# An antibody Fv against an alphaproteobacterial ACT domain-containing protein

A loop proline, its rigid ring set between a histidine and an arginine, is the most distinctive residue of this site. The target is an ACT domain-containing protein from Alphaproteobacteria, and the binder is an antibody Fv. Every structure here is predicted, and every binding verdict is computed from those structures rather than measured.

Target: MIAGMAPRLVPGDVCFVTVHETEVAALLPSARAMMRESEGVTLVLPLAHPRCPDGALALRQITLSVRSALDGVGLTAAVSAALAARGIPCNVIAGACHDHLFVPATREEEAQQTLVALADATR

Starting design: VH: EVQLVESGGGLVKPGGSLRLSCAASGFTSSVPFMHWVRQTPEKRLEWVATIVSDGGRKYFPDSVKGRFTISRDNAKNSLYLQMNSLRAEDTAVYYCARPVYYRSDGEFHYRYVWGQGTTVTVSS VL: DIVMTQTPLSLSVTPGQPASISCKSSQRFLYDYDKYAVNWYLQKPGQSPQLLIYYLSFRASGVPDRFSGSGSGTDFTLKISRVEAEDVGVYYCMQLYDNKYTFGGGTKVEIK

Computed backbone of the complex, before any changes:
Amino acid sequence: MIAGMAPRLVPGDVCFVTVHETEVAALLPSARAMMRESEGVTLVLPLAHPRCPDGALALRQITLSVRSALDGVGLTAAVSAALAARGIPCNVIAGACHDHLFVPATREEEAQQTLVALADATR
Amino acid sequence: EVQLVESGGGLVKPGGSLRLSCAASGFTSSVPFMHWVRQTPEKRLEWVATIVSDGGRKYFPDSVKGRFTISRDNAKNSLYLQMNSLRAEDTAVYYCARPVYYRSDGEFHYRYVWGQGTTVTVSS
Amino acid sequence: DIVMTQTPLSLSVTPGQPASISCKSSQRFLYDYDKYAVNWYLQKPGQSPQLLIYYLSFRASGVPDRFSGSGSGTDFTLKISRVEAEDVGVYYCMQLYDNKYTFGGGTKVEIK
Repeated sequence: MIAGMAPRLVPGDVCFVTVHETEVAALLPSARAMMRESEGVTLVLPLAHPRCPDGALALRQITLSVRSALDGVGLTAAVSAALAARGIPCNVIAGACHDHLFVPATREEEAQQTLVALADATR
Repeated sequence: EVQLVESGGGLVKPGGSLRLSCAASGFTSSVPFMHWVRQTPEKRLEWVATIVSDGGRKYFPDSVKGRFTISRDNAKNSLYLQMNSLRAEDTAVYYCARPVYYRSDGEFHYRYVWGQGTTVTVSS
Repeated sequence: DIVMTQTPLSLSVTPGQPASISCKSSQRFLYDYDKYAVNWYLQKPGQSPQLLIYYLSFRASGVPDRFSGSGSGTDFTLKISRVEAEDVGVYYCMQLYDNKYTFGGGTKVEIK
């Protein structure tokens, strides 16, 4: 699974923002992801979206090409550990089809290379 | 009232350099992005550069990448465009632009402010 | 590179009548949400451009509700339900994709 994950940089930078439930209908078509939380609704929006707050951390999405295993173990842990060893922050959204990582945009190439090396090293 | 004023345009020979400035006044909030956009003599609009508020991310179209640099000076409320290796196709009116957003009476307000433009002419 | 093809190049409209402007993007999108990063701008005679519509269908602050934007796939439309004298100028669509901005060629709107 790790050897076949084939990480792919997804075009465009994004931000995470918390919005009020009353805003969701207007914003959701532009969002890559949504999660309802007790504090409000988290959206993943394009960084250039006017709703992104000033000073928001610019993130880049990396999608793991291998199919997600919601009941599996090991892939998320190995990926997170490899990035943490390089001091690269990583947020993960495990979708029904694929896992998606969000790393600082300034570290996107290093993160991509780290994951490719991880896949190669587990042969 | 909020205002952007561009300066630094002029006549320059191909291969030359110019530095454009954009002075901001009247703004009470910071912004995520500031931009340079140019308008050609044929009235086409072309995006030229963007800088993110943290100063770390800068974006350029391929037509100017490697020749133009964008920067900002927060102490002077100023945006800059350094243009090198100028070509005839760089002839245009150059605008700076930034968004304005704020909450008033619980409502979110969003619009853009553009300067009046500064003219750059590149000719032999 | 993305090309935004804008039609028509010009419109001559009787005051009070509707107008419609079309943009077509050359970019097939990986994700449906990418199509929503389309803005519309108006440049009135002698003025700098101003934002009318952002992210497909949202009106910028102060823009009258006679302006509306829509689109699906790679096809985007700006509608003006009743053209007024103050609406004359050149309209531009713009798309944001992969941190890059691309404008359409413009549509000149005039009053008959």

Numbering runs sequentially along each chain and follows no antibody scheme. Binder residues are marked heavy or light. Each variant is compared with the current lead, initially the starting design, which cannot be placed reliably on the target.

## Light Y36R

The predicted verdict on light Y36R is an impaired binder. An aromatic ring in CDR-L1 gives way to a flexible, positively charged side chain. Neither design has a dependable binding orientation, so no contact explains the decline, and the tyrosine stays.

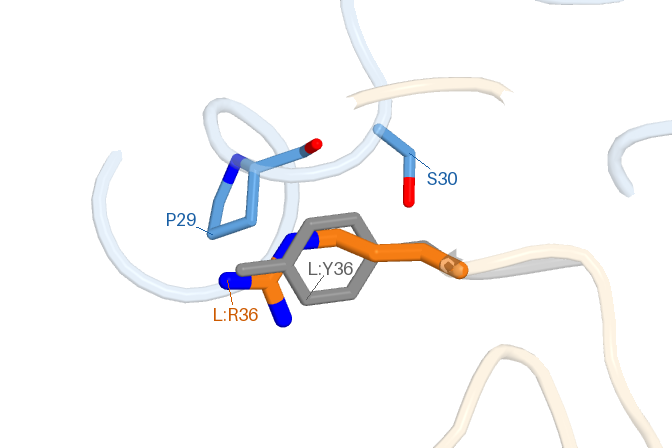
Light Y36R is shown near target P29 and S30, with the old side chain gray, the new one orange and target residues blue. In every panel, a dashed line is a polar contact in that particular model; the discussion ignores those that don't recur across predictions.

## Light N99T

Against this target, light N99T is computed to be unfavorable. It replaces an amide in CDR-L3 with a branched side chain bearing a hydroxyl. Placement remains uncertain before and after, leaving the cause open. The starting design remains the current lead.

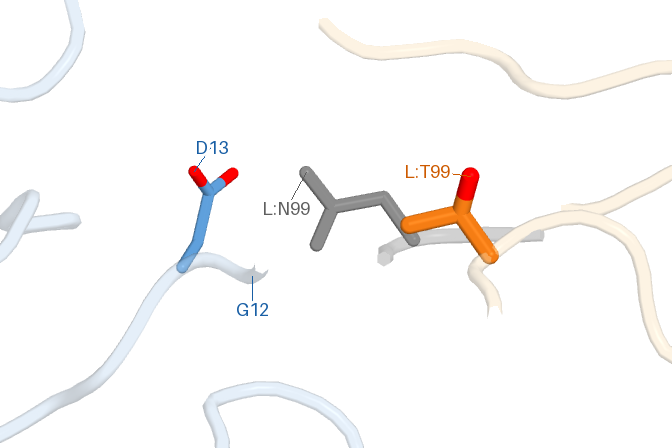
Light N99T is shown with target G12 and D13.

## Heavy R57L

Predicted binding with heavy R57L improves greatly. With arginine at this CDR-H2 position, the Fv has no settled orientation. With leucine it does, and the new side chain rests against target A105 and T106. Their methyl groups plausibly suit a compact hydrocarbon better than a charged group that is costly to strip of water. This variant becomes the current lead.

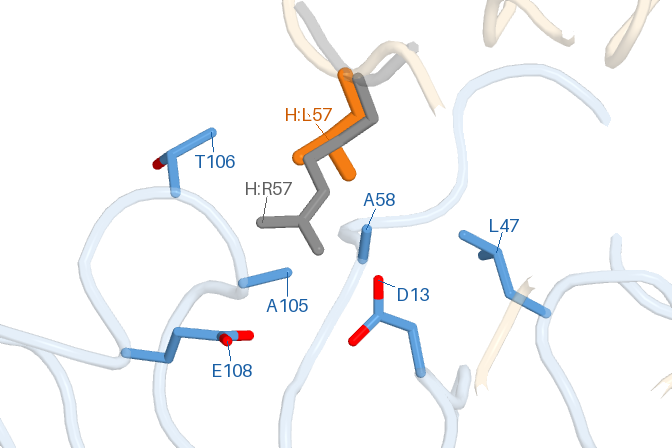
Heavy R57L is shown among target residues including L47, A58, A105 and T106.

## Light Y55Q

With light Y55Q, the modelled complex seems far more loosely bound. The CDR-L2 tyrosine lies against target S30, P46, H49 and P50, whereas the glutamine variant cannot be placed with confidence. Aromatic rings pair well with proline and histidine, and an amide probably covers too little of this surface. The tyrosine is kept.

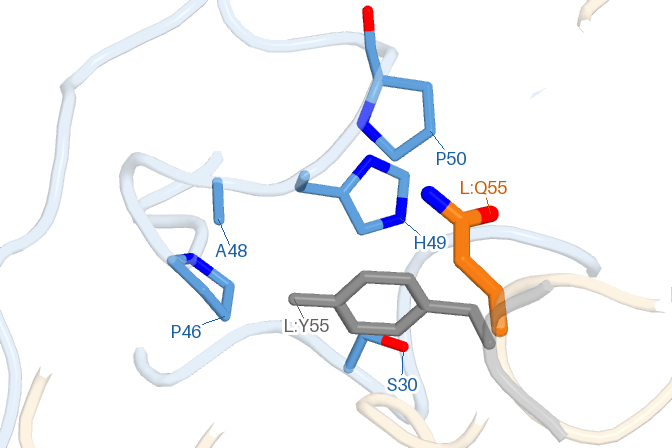
Light Y55Q is overlaid on the earlier design's pose beside target S30, P46, A48, H49 and P50.

## Light Y36K

The predicted effect of light Y36K on binding is strongly detrimental. Tyrosine and lysine both meet target P29, so the contacts do not explain the loss. Since arginine also fares poorly here, positive charge may be unwelcome. The current lead stands.

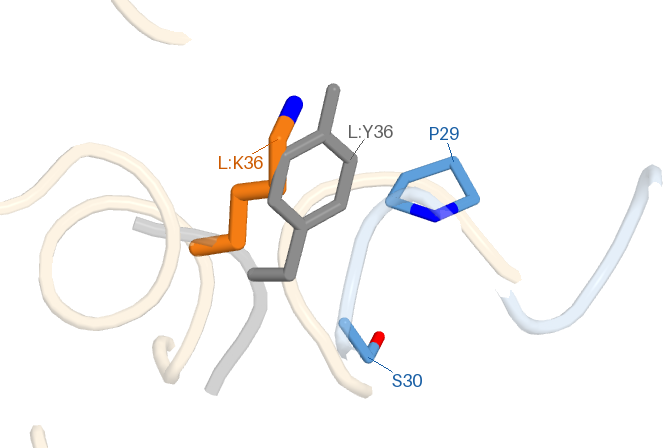
Light Y36K is shown beside target P29 and S30.

## Light Y33Q

The light Y33Q substitution badly hurts predicted binding. Like the CDR-L1 tyrosine it replaces, glutamine sits against target S30 and R32, and light Y31 gains contact with target V10. The missing ingredient may be the ring itself, since an aromatic face can interact favorably with arginine. The substitution is dropped.

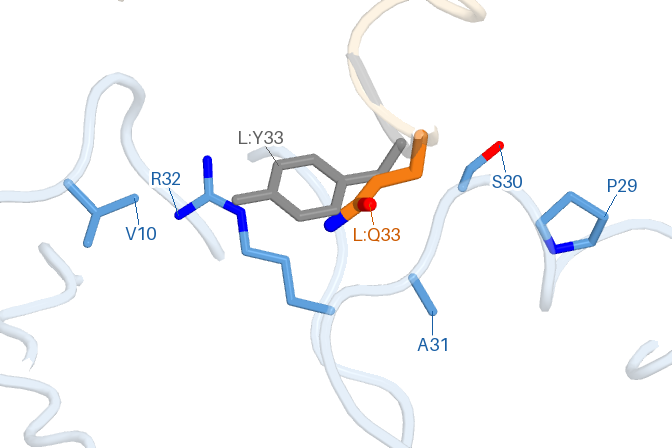
Light Y33Q is shown with target V10, P29, S30, A31 and R32.

## Light Y36Q

Light Y36Q yields an improved binder in the prediction. Tyrosine touches target P29, while glutamine keeps that contact and extends to target S30. A neutral amide seems to suit this partly polar helical patch, offering reach without the charge of lysine or arginine. The substitution joins heavy R57L in the current lead.

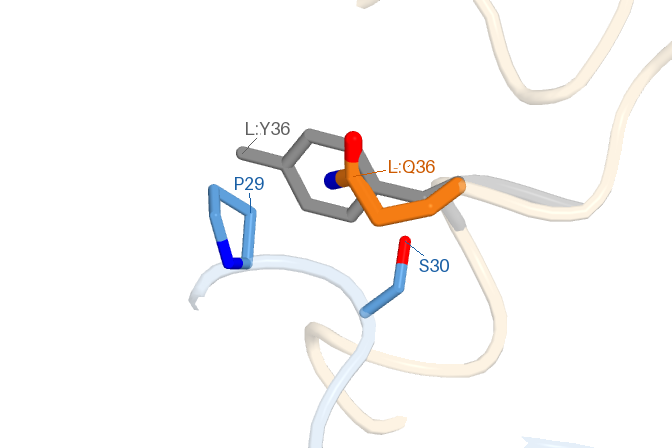
Light Y36Q is shown beside target P29 and S30.

## Light Y33Q in the light Q36 background

Here light Y33Q is predicted to be highly unfavorable. Contact with target S30 and R32 persists, but the surroundings shift. Light Y31 gains a hydrogen bond to target R8, light D34 a salt bridge to target R32, and heavy Y101 contact with target P50. Meanwhile light Q36, Y55 and N99 lose their packing against target S30, P46 and G12, respectively. The new polar links apparently cannot make up for the ring and these losses, and the current lead is unchanged.

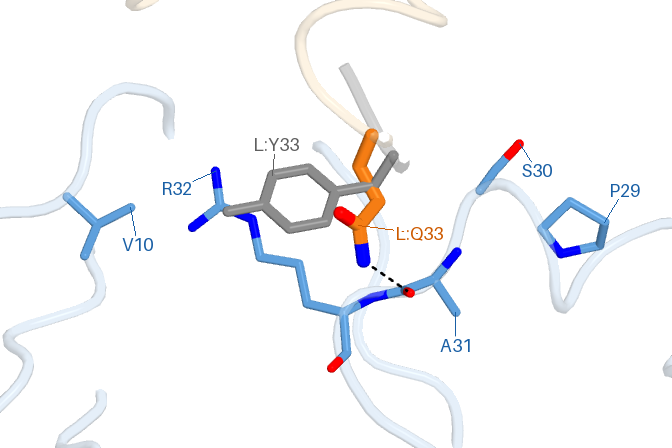
Light Y33Q is drawn among target V10, P29, S30, A31 and R32.

## Heavy F108W and light F58W

Computed binding with heavy F108W and light F58W worsens sharply. In CDR-H3, heavy F108 lies against target P50 and R51, but tryptophan instead touches and hydrogen-bonds to target E23. Heavy R103 loses its salt bridge to that glutamate, along with its close approach to the like-charged target R51. Heavy Y101 takes up contact with target P50 and R51, and light Q36 leaves target S30.

At light position 58 in CDR-L2, either ring meets target A26. The rearrangement around CDR-H3 is a plausible cause, but neither substitution is tested alone. Both are dropped.

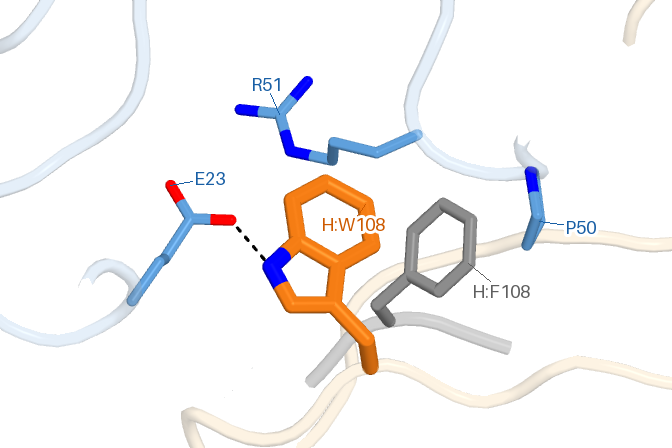
Heavy F108W is shown with target E23, P50 and R51.

## Light Y55H

With light Y55H, the predicted complex seems much more loosely bound. Tyrosine covers target P46, H49 and P50, while histidine leaves the Fv without a reliable placement. Taken with the glutamine result, this suggests that a smaller, more polar side chain is insufficient even when aromatic. Tyrosine stays.

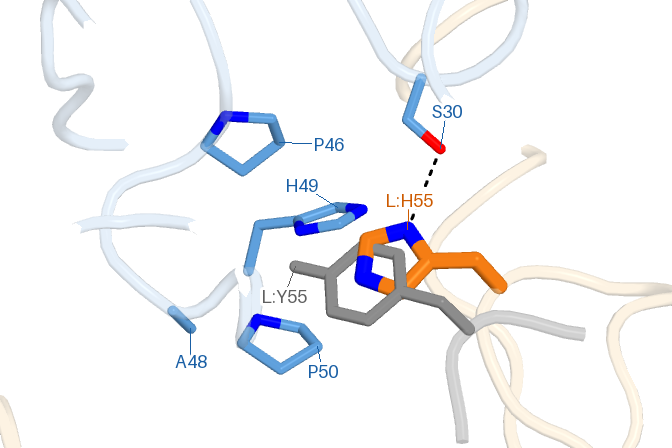
Light Y55H is shown with target S30, P46, A48, H49 and P50.

## Light Y101R

The modelled effect of light Y101R on binding is favorable. Both side chains at this CDR-L3 position only graze target A48, so direct contacts do not account for the gain. The substitution is carried into the current lead.

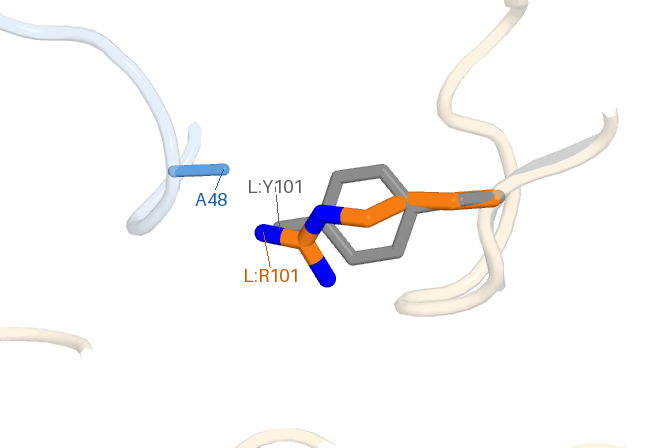
Light Y101R is shown near target A48.

## Heavy L57I and heavy Y101D

Together, heavy L57I and heavy Y101D help predicted binding. Isoleucine, which branches closer to the backbone than leucine, keeps contact with target T106 but gives up target A105. Heavy position 101 in CDR-H3 stays peripheral, with tyrosine brushing target D54 and aspartate brushing target P50.

Elsewhere, heavy S53 gains a hydrogen bond to the backbone of target G55. Heavy S30 loses its hydrogen bond to target D54, heavy P32 its contact with that residue, and heavy F33 its contact with target A48. The loops may be seated better overall, though neither substitution can be credited alone. Both enter the current lead.

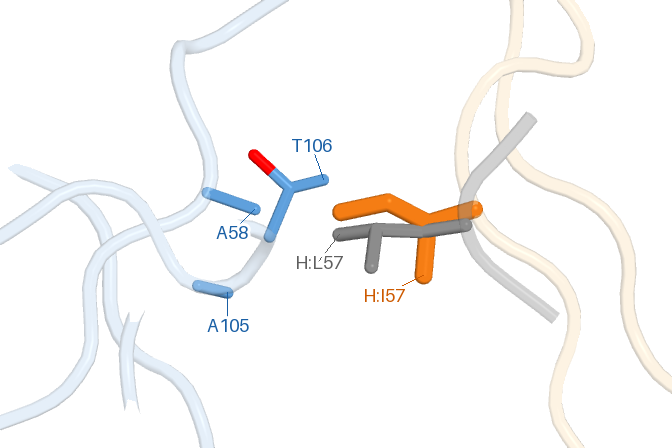
Heavy L57I is shown with target A58, A105 and T106.

## Heavy G56A

The computed verdict on heavy G56A is a roughly equivalent binder. Glycine and alanine in CDR-H2 both scarcely reach target T106, so the added methyl group seems to have little to engage. The current lead keeps glycine.

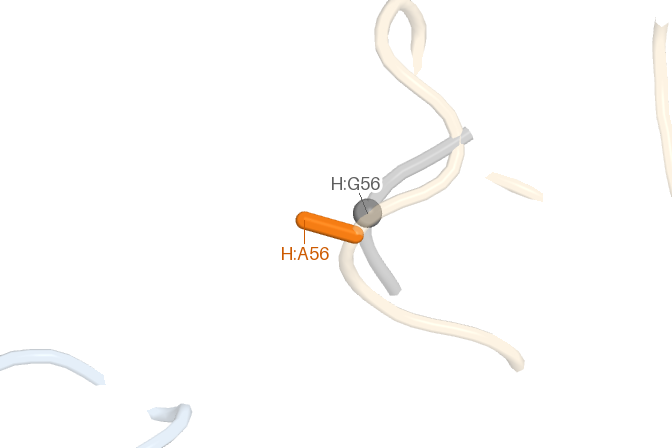
Heavy G56A is shown with no target residue close enough to draw.

## Heavy S30Y and light L96I

The pairing of heavy S30Y and light L96I is predicted to be unfavorable. In CDR-H1, serine and tyrosine alike only skim target D54. In CDR-L3, isoleucine sits against target A48, which leucine hardly reaches, and heavy F33 and light Y55 also gain contact with that alanine.

However, hydrogen bonds are lost between the heavy V31 backbone and target D54, and between heavy S53 and the target G55 backbone. Heavy D101 also approaches the like-charged target D54. These polar costs may outweigh the added packing, and neither substitution is kept.

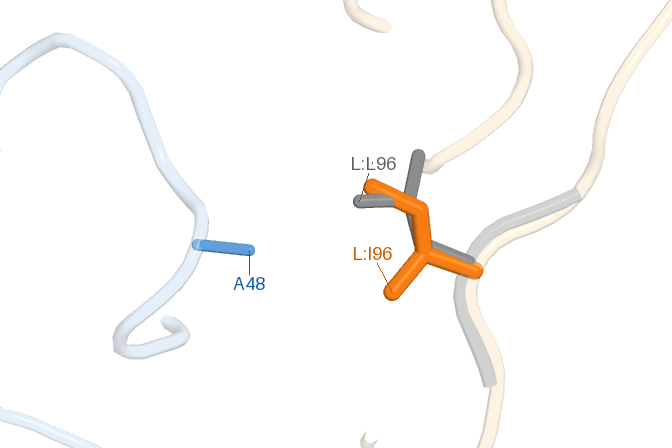
Light L96I is shown beside target A48.

## Light Y33E and light Q36S

Expected binding with light Y33E and light Q36S worsens greatly. Glutamate retains tyrosine's contacts with target S30 and R32 and adds a salt bridge to the arginine. Serine, shorter than glutamine, nearly loses touch with target P29 and S30. The hydrogen bonds from heavy V31 and S53 disappear, while heavy S30 and P32 regain target D54 and heavy F33 regains target A48.

The result fits a need for the ring at light position 33, although the serine may share the blame. The current lead stands.

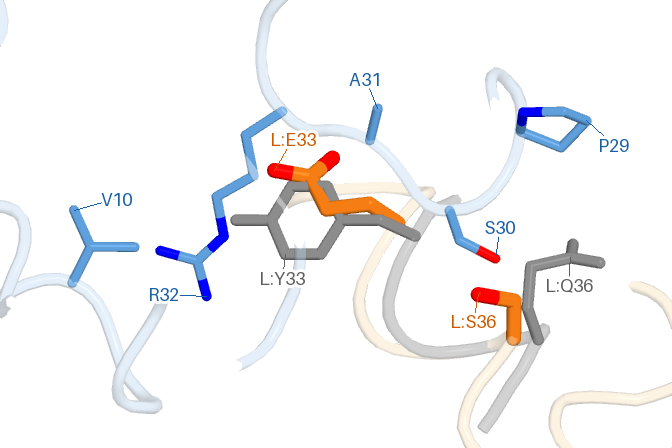
Light Y33E and light Q36S are shown with target V10, P29, S30, A31 and R32.

## Heavy S30Y

With heavy S30Y alone, the modelled complex seems more loosely bound. Tyrosine presses against target D54, which serine only skims, and heavy F33 gains contact with target A48. These added contacts do not explain the decline, though covering a carboxylate with a ring may carry a desolvation cost. Serine stays.

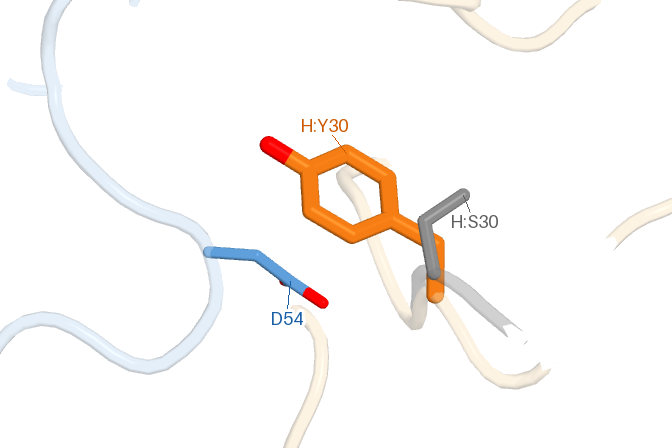
Heavy S30Y is shown beside target D54.

## The resulting design

The best design is the variant formed by heavy L57I and heavy Y101D. It differs from the start by heavy R57I, heavy Y101D, light Y36Q and light Y101R. Its interface is confidently modelled, and it is predicted to bind far better than the start.

Final design: VH: EVQLVESGGGLVKPGGSLRLSCAASGFTSSVPFMHWVRQTPEKRLEWVATIVSDGGIKYFPDSVKGRFTISRDNAKNSLYLQMNSLRAEDTAVYYCARPVDYRSDGEFHYRYVWGQGTTVTVSS VL: DIVMTQTPLSLSVTPGQPASISCKSSQRFLYDYDKQAVNWYLQKPGQSPQLLIYYLSFRASGVPDRFSGSGSGTDFTLKISRVEAEDVGVYYCMQLYDNKRTFGGGTKVEIK

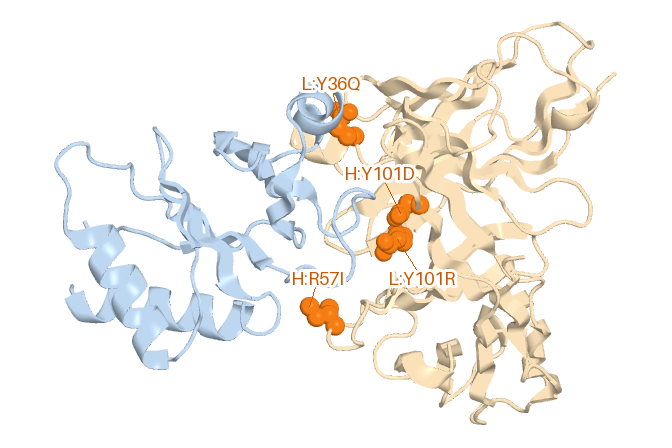
The whole final complex is shown with the target pale blue, the binder pale orange and side chains that differ from the start as orange spheres.

## What this target wants

The predictions favor aromatic rings around target P50, supplied by light Y54 and Y55 and heavy F108 and Y110. Of these, only light Y55 is tested alone, and neither glutamine nor histidine can replace it. They also favor tyrosine at light position 33 against target S30 and R32, a neutral amide at light position 36 against target P29 and S30, and a branched hydrocarbon at heavy position 57 beside target T106. Arginine is preferred to tyrosine at light position 101, for reasons the contacts leave unclear.

Polar links complete the modelled interface. Heavy Y59 and light N99 hydrogen-bond to target D13, light D98 to the target G12 backbone, and heavy V31 and S53 to target D54 and G55. Heavy R103 forms a salt bridge with target E23.

The predictions disfavor arginine at heavy position 57, positive charge at light position 36, tyrosine at heavy position 30, and paired tryptophans at heavy 108 and light 58. Threonine at light position 99 also fares worse, though it is tested only in the uncertain starting complex. Above all, they favor keeping light Y33 and Y55: even variants that gain a salt bridge are predicted to bind far less well without the ring of light Y33.